Biochemist: Which surface does the binder cover on this target, acyl-coenzyme A thioesterase 13 from Petrosaviidae?

The target sequence: MAKLTGRGSNGGATNEALREWRHHGSKLYDAFTVSGLRVDAIQPGRVLCSFTIPPRLTNASSKRMHGGAVASLVDLVGSAVFFAGGSPKTGVTVEITVSYLDAAHANEEIEIEARVLGIGETTGCVTVEVRRKGTGEVLAHGRITKYLAVSSKL

The starting binder, a 91-residue minibinder: GRRPMLTVTIRLEEEGGVKTARIVIEESKDFAARPSASERRRVRALLADDDFLDDFADDFLRSLARRFGSRPTSVERSREGNRVIFIRRFR

The predicted pose of the binder on its target:
């Protein structure tokens, strides 16, 4: 069996992770997917997405992406890393922190990269970085804390 | 220019069928470089700008409504020193 080294051809584990992410994030996942959210990579402990900011998610005058929409992307993409390692659930989000360093504007393409910081038996923490694609400039970064024990109804 | 230095912390709780979002907006404290005096003044002006705060809260409220599938049943805004706090409860 060949090791997956190519452009996102990661076999059944990756496909299952995408299915579980869509299932558990259904309202937010569907809203952003219709708006153009794309999954560029899923690896153990890492998820990378691209998103072209539609004008409807921006302030009409300044064209800046709404802070709430940025926070929602952080939450959605950050939660996905739990599925990237084969976990069946993302748990329950108890805290999201987002630091805004610069503005993202309508029609810009951004990257959202989430990485596991630590996963214990009952809690998990992930980091998220939002970057302007082309330049790599960090626009925002986030941290998500989840209770995993709530998702273990077994 | 220099980058905005705002941090938003959202804490989500659920008790008795009520979901509560506590949103704190404040000057960031976890950046690599110390902000200049003019950057600090700009951030503090934003934290004092009711129009900016209302726009931010309304934006995030729409995202929370989508997440929770309902509109909030109660809303609160308060200020504690250099931070602005929003509380939203959802049934």
């Amino acid at each position: 069996m060949a090791k997956l080294t190519g452009r996102g051809s990661n076999g059944g584990a990756t496909n299952e992770a995408l299915r579980e992410w869509r299932h558990h994030g259904s309202k937010l996942y569907d809203a952003f997917t219709v708006s153009g959210l794309r999954v560029d990579a899923i690896q153990p402990g890492r998820v990378l997405c691209s998103f072209t900011i539609p004008p409807r998610l921006t302030n009409a005058s300044s064209k800046r992406m709404h802070g709430g929409a940025v926070a929602s992307l952080v939450d959605l993409v950050g939660s996905a890393v739990f599925f990237a390692g084969g976990s069946p659930k993302t748990g329950v989000t108890v805290e999201i922190t987002v630091s805004y360093l610069d503005a993202a504007h309508a029609n810009e393409e951004i990257e959202i990269e989430a990485r596991v910081l630590g996963i214990g038996e009952t809690t998990g923490c992930v980091t998220v970085e939002v970057r302007r694609k082309g330049t790599g400039e960090v626009l925002a970064h986030g941290r998500i804390t989840k209770y995993l024990a709530v998702s273990s109804k077994l | 220019g220099r980058r905005p230095m705002l941090t938003v912390t959202i804490r989500l709780e659920e008790e008795g069928g009520v979901k509560t979002a506590r949103i704190v907006i404040e000057e960031s404290k976890d950046f690599a470089a110390r902000p200049s005096a003019s950057e600090r003044r700009r951030v503090r002006a934003l934290l004092a700008d009711d129009d900016f705060l209302d726009d931010f809260a309304d934006d995030f409220l729409r995202s929370l409504a989508r997440r929770f599938g309902s509109r909030p049943t109660s809303v609160e805004r308060s200020r504690e020193g250099n931070r602005v706090i929003f509380i939203r409860r959802f049934r």

Structural biologist: It covers an exposed strand edge and the neighbouring helices. The binder's first strand pairs with target Val94 to Tyr100, while its second helix lies across target Gly67 to Asp75. All structures and binding verdicts here are computed, with no experiment behind them.

Biochemist: What happens with T7Y and I10R in the first strand, plus F60Y in the second helix?

Structural biologist: The modelled interface deteriorates sharply. No reliable pose emerges, so the new contacts are unknown. Arg10 may put charge where isoleucine packed against target Ile96, but no substitution is isolated.

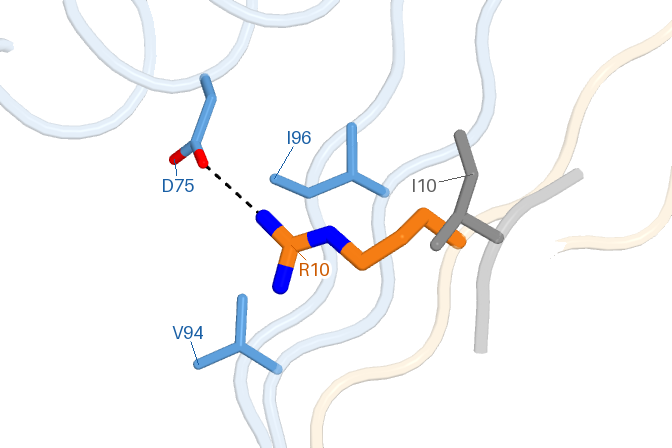
I10R near target Asp75, Val94 and Ile96, with the old side chain gray, the new one orange and target residues blue. Only one of the repeated predictions is pictured each time, with dashes for its possible hydrogen bonds; the description keeps to bonds found in a majority of the models.

Biochemist: And V8F and R11M in that strand, with F56Y in the helix?

Structural biologist: This variant is predicted to bind far worse, and it cannot be placed with confidence. Phenylalanine may crowd Val8's spot against target Tyr100, and methionine cannot keep Arg11's salt bridge to target Glu95.

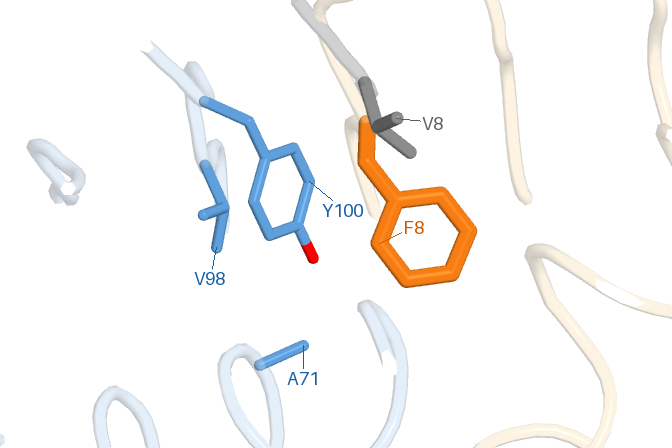
V8F beside target Ala71, Val98 and Tyr100.

Biochemist: What about M5L in the strand, with F60Y and S63M in the helix?

Structural biologist: The modelled interface improves, making this the baseline. Leu5 forms a backbone hydrogen bond with target Tyr100, which methionine only grazed. Tyr60 keeps the packing on target Gly68 and Ala71 and adds a hydrogen bond to that same tyrosine. Met63 trades serine's hydrogen bond to target Ser72 for packing on Ser72 and Asp75. Any of these could contribute.

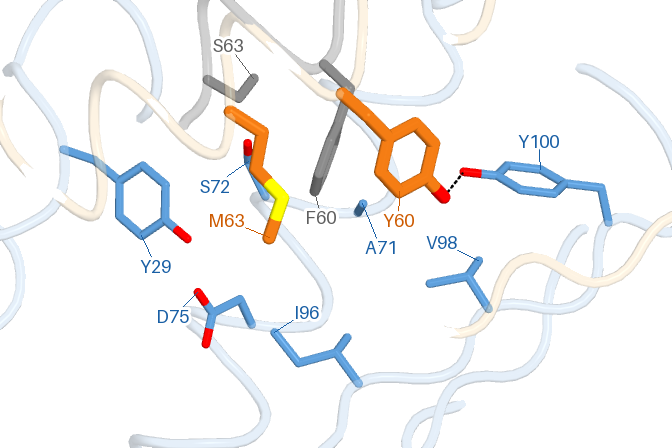
F60Y and S63M among target Ala71, Ser72, Asp75 and Tyr100.

Biochemist: How does P4T fare, in the loop before the strand?

Structural biologist: It is expected to be a weaker binder. Proline packed on target Ser99 and Leu101, whereas threonine lies against Tyr100, and binder Asp59 loses its hydrogen bond to target His66. Proline's rigid, nonpolar ring probably suits this spot better.

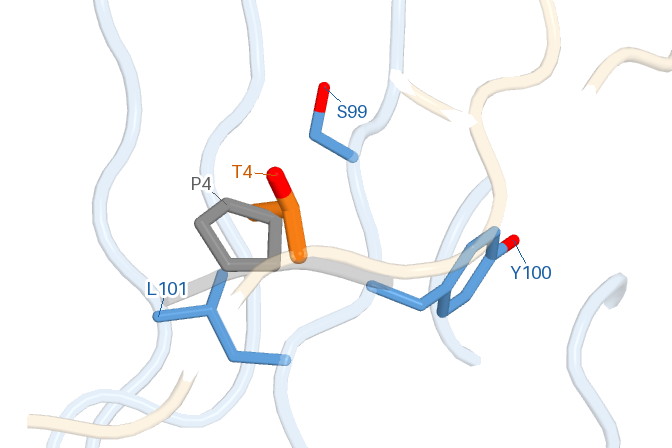
P4T beside target Ser99, Tyr100 and Leu101.

Biochemist: And F56Q, in the second helix?

Structural biologist: It is predicted to bind more tightly and is carried forward. Phenylalanine packed on target Tyr100, yet glutamine makes no lasting contact. Binder Asp59 switches its hydrogen bond from target His66 to the Gly68 backbone, and binder Arg67 engages target Leu28 and Tyr29. Removing the ring may let the helix settle differently.

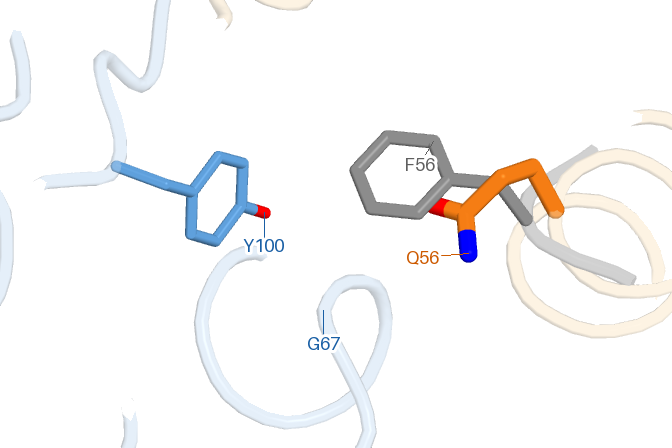
F56Q near target Gly67 and Tyr100.

Biochemist: What do L6Y in the first strand and K19R and E27K in the second do?

Structural biologist: The variant is predicted to bind worse. Tyr6 keeps the backbone bond to target Tyr100 and adds packing there, but Arg19 lacks lysine's contact with target Leu154, and position 27 stays uninvolved. Binder Arg66 and Arg67 also lose contacts with target Phe32, Leu28 and Tyr29.

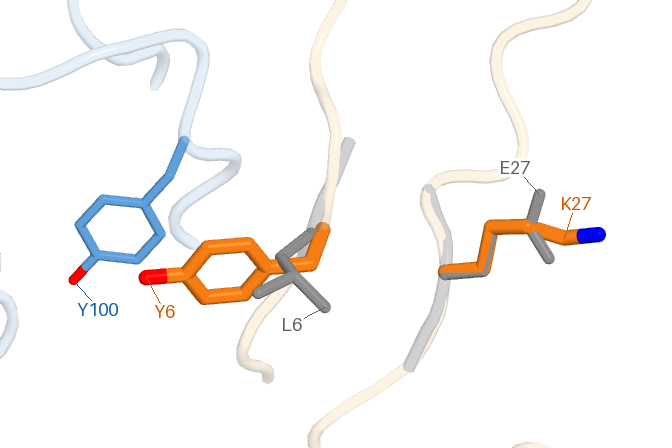
L6Y and E27K, with target Tyr100.

Biochemist: Suppose L6Y comes with E13S in the first strand and R44E in the first helix?

Structural biologist: Predicted binding is essentially unchanged. Tyr6 again packs on target Tyr100, Ser13 merely brushes target Leu154, and position 44 has no lasting contact either way. Tyr6 thus seems tolerated, and may not explain the previous decline.

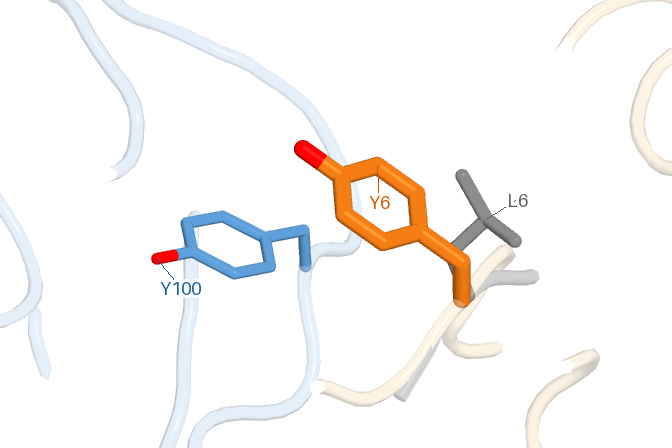
L6Y beside target Tyr100.

Biochemist: And R42E alone, in the first helix?

Structural biologist: The modelled interface is about as good as before. Neither side chain holds on to the target, which probably explains the indifference to charge, although binder Met63 loses its packing on target Ser72.

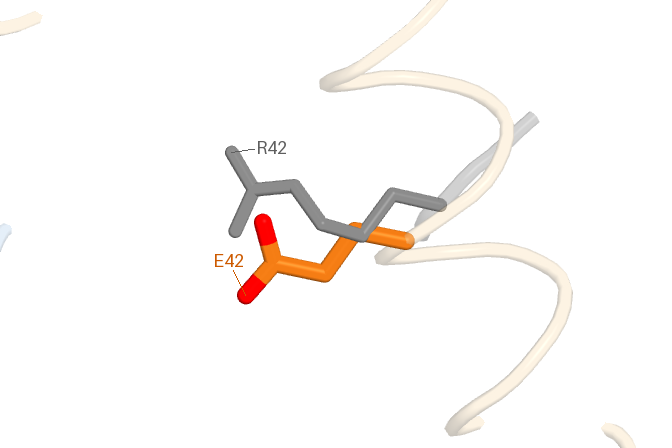
R42E, with no target residue close enough to draw.

Biochemist: What about R3W in the opening loop, L5I in the strand and R67Q in the second helix?

Structural biologist: This is expected to be a much weaker binder. Trp3 gains packing on target Asp102, but Ile5 loses the backbone bond to target Tyr100. Arg67 packed on target Leu28, Tyr29 and Leu154 and formed a salt bridge with Asp75; the shorter, neutral glutamine hardly reaches that aspartate.

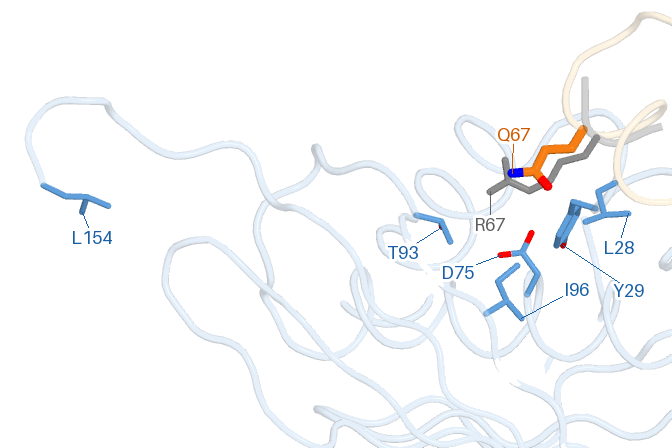
R67Q near target Leu28, Tyr29, Asp75 and Leu154.

Biochemist: And R2H and P4I in the loop, with R62T in the second helix?

Structural biologist: That variant is predicted to bind better and becomes the baseline. Ile4 packs along target Tyr100 to Ala103 and forms a backbone hydrogen bond with Leu101, plausibly because it has the amide hydrogen that proline lacks. His2 gives up arginine's salt bridge to target Asp102 but gains a backbone-mediated bond to target Arg64. Thr62 loses only a glancing contact. Ile4 is a tempting explanation, though it isn't isolated.

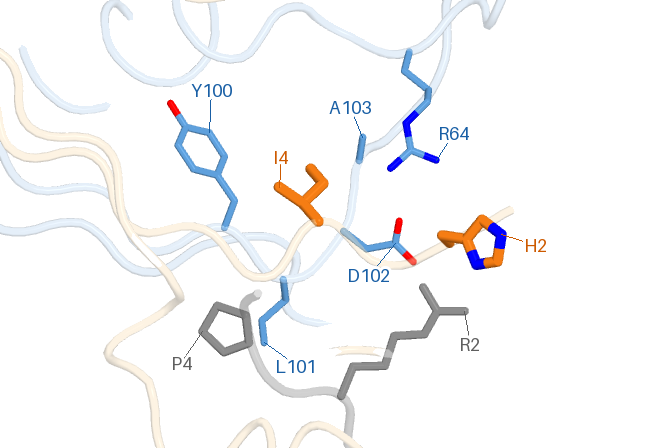
P4I and R2H near target Arg64 and Tyr100 to Ala103, with the old binder overlaid on the new pose.

Biochemist: How about L12F in the first strand, K29I in a loop and R67K in the helix?

Structural biologist: The modelled interface deteriorates greatly, even though Phe12 adds packing on target Thr93, Val94 and Ile96. Ile29 loses a faint contact with target Ser99. Lys67 keeps the salt bridge to target Asp75 but loses Leu28 and Tyr29, hinting that charge alone cannot replace arginine's broad, hydrogen-bonding tip.

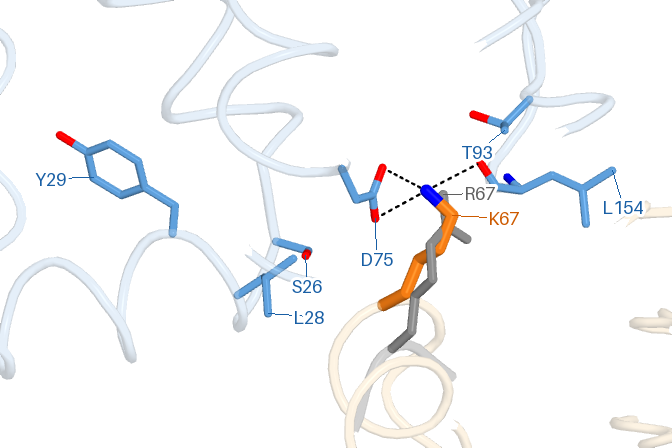
R67K near target Leu28, Tyr29 and Asp75.

Biochemist: And I4P in the loop, with Y60D and R67E in the helix?

Structural biologist: It is predicted to bind far more weakly. Pro4 keeps only the packing on target Leu101. Asp60 loses tyrosine's hydrogen bond to target Tyr100 and scarcely meets Gly68. Glu67 puts a negative charge beside target Asp75, probably turning attraction into repulsion.

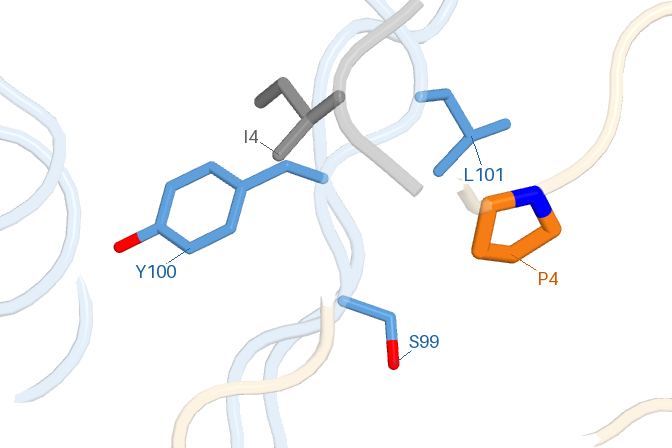
I4P beside target Ser99, Tyr100 and Leu101, with the old binder overlaid on the new pose.

Biochemist: What does T7F do in the first strand?

Structural biologist: Predicted binding stays about level, so Thr7 remains. Phenylalanine exchanges the hydrogen bond to target Ser99 for wider packing across Thr97, Val98 and Ser99, apparently an even trade.

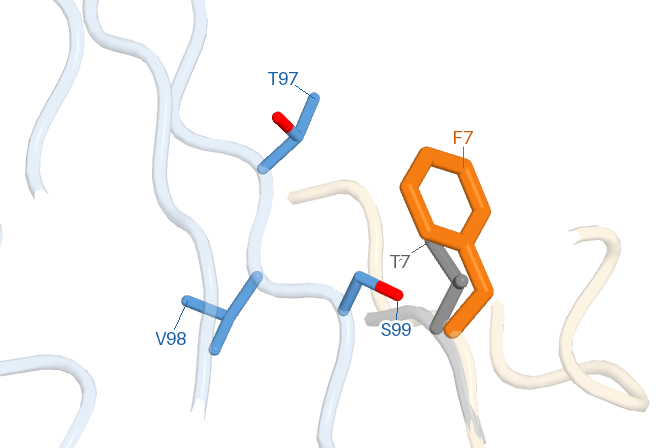
T7F beside target Thr97, Val98 and Ser99.

Biochemist: And R11A in the strand, with M63F and R67D in the helix?

Structural biologist: The modelled interface deteriorates. Ala11 forfeits the salt bridge to target Glu95, and Asp67 loses all of arginine's contacts. Phe63 still packs on target Gly68 and Ser72, but swaps Tyr29 and Ala71 for Leu57 and Ala69. The lost charge pairs are plausible causes.

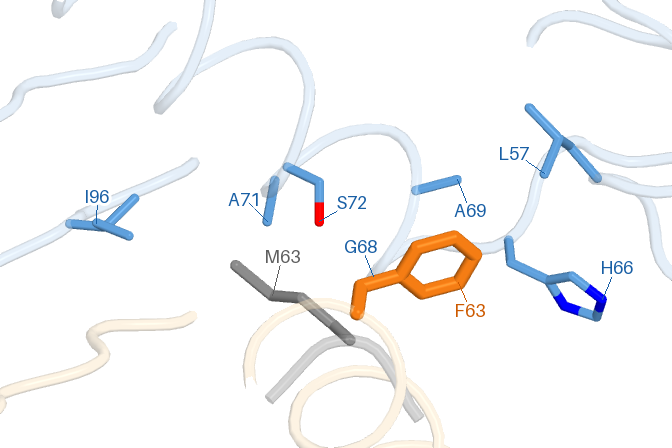
M63F among target Leu57, Gly68, Ala69 and Ser72.

Biochemist: What about I4Q in the loop, with T7W and V8H in the strand?

Structural biologist: A much weaker binder is expected. Gln4 loses both packing and backbone bonding with target Leu101. Trp7 packs on target Thr97 and Ser99 without threonine's hydrogen bond. His8 keeps valine's contacts, though its polar ring may fit less well. Binder Asp59 also loses its bonds to target Gly67 and Gly68.

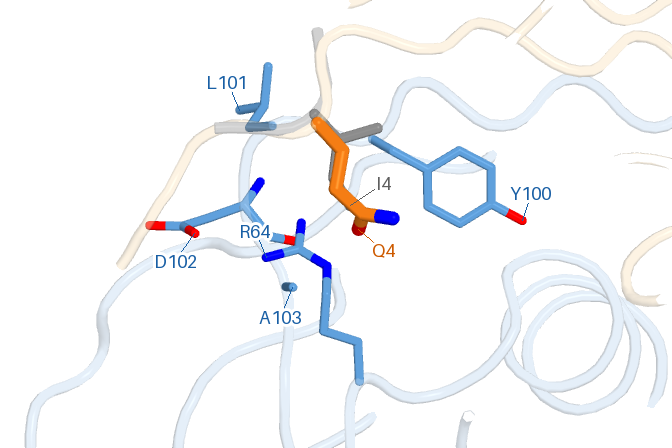
I4Q beside target Tyr100, Leu101, Asp102 and Ala103.

Biochemist: And L6F in the strand, E39N in the first helix and M63A in the second?

Structural biologist: This one is predicted to bind much worse, and the pose shifts. Phe6 adds packing on target Tyr100, and position 39 remains out of contact. Methionine spanned target Tyr29, Gly68, Ala71 and Ser72, while alanine reaches only Gly68, perhaps leaving the helix poorly supported.

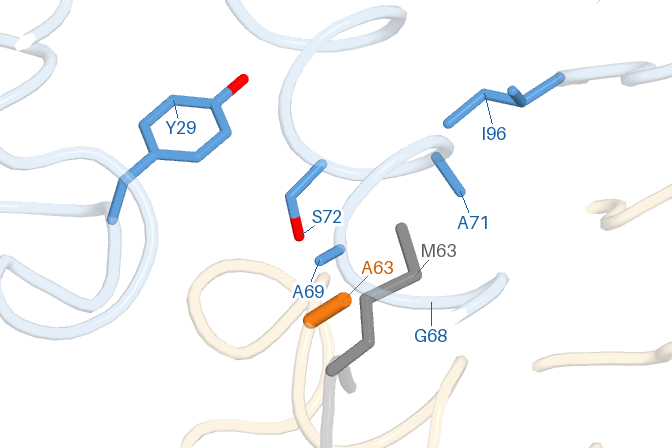
M63A near target Tyr29, Gly68, Ala71 and Ser72.

Biochemist: What of H2A in the loop, I10W in the strand and R67W in the helix?

Structural biologist: The variant is predicted to bind more weakly. Ala2 keeps the backbone-mediated bond to target Arg64, and Trp10 adds packing on target Ala71, Ile96 and Val98. However, Trp67 abandons target Leu28, Tyr29 and Asp75 for Ile96, and binder Tyr60 loses its hydrogen bond. Extra bulk apparently does not compensate.

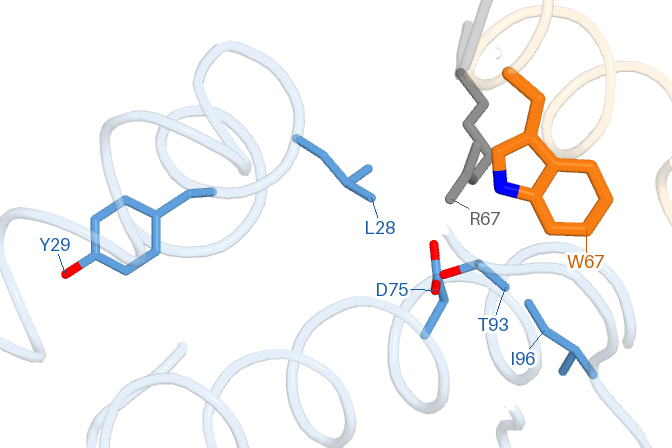
R67W near target Leu28, Tyr29, Asp75 and Ile96.

Biochemist: Which design comes out best overall?

Structural biologist: The one carrying R2H, P4I, M5L, F56Q, F60Y, R62T and S63M. It is predicted to bind far better than the starting binder, with a confidently modelled interface.

Its sequence: GHRILLTVTIRLEEEGGVKTARIVIEESKDFAARPSASERRRVRALLADDDFLDDQADDYLTMLARRFGSRPTSVERSREGNRVIFIRRFR

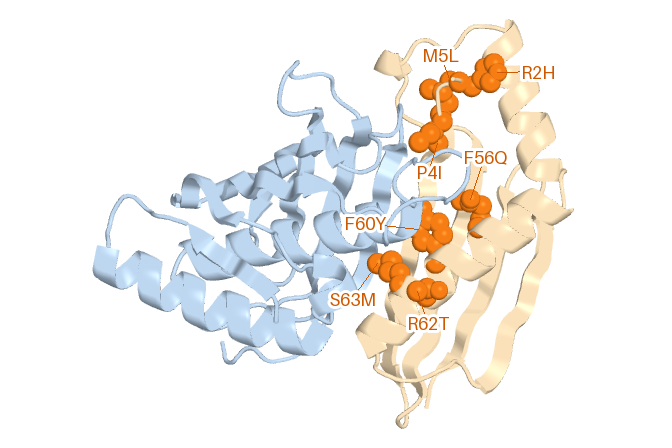
The final complex, with the target pale blue, the binder pale orange and side chains that differ from the start as orange spheres.

Biochemist: So what does this target want from a binder?

Structural biologist: The predictions favor a strand whose backbone pairs along target Val94 to Leu101, with nonpolar Ile4 and Leu5 at one end, compact Val8 and Ile10 in the middle, and Arg11 facing target Glu95. Binder positions 6 and 7 can accept aromatic rings, without evident gain.

In the helix, they favor glutamine over phenylalanine at 56, Asp59 bonding to the target's glycine backbone, Tyr60 reaching target Tyr100, a long nonpolar Met63, and Arg67 joining target Leu28, Tyr29 and Asp75. They argue against polar side chains at 4, truncating 63, acids at 60 or 67, and losing either arginine's salt bridge. Most of these preferences come from combined substitutions, so they remain inferences.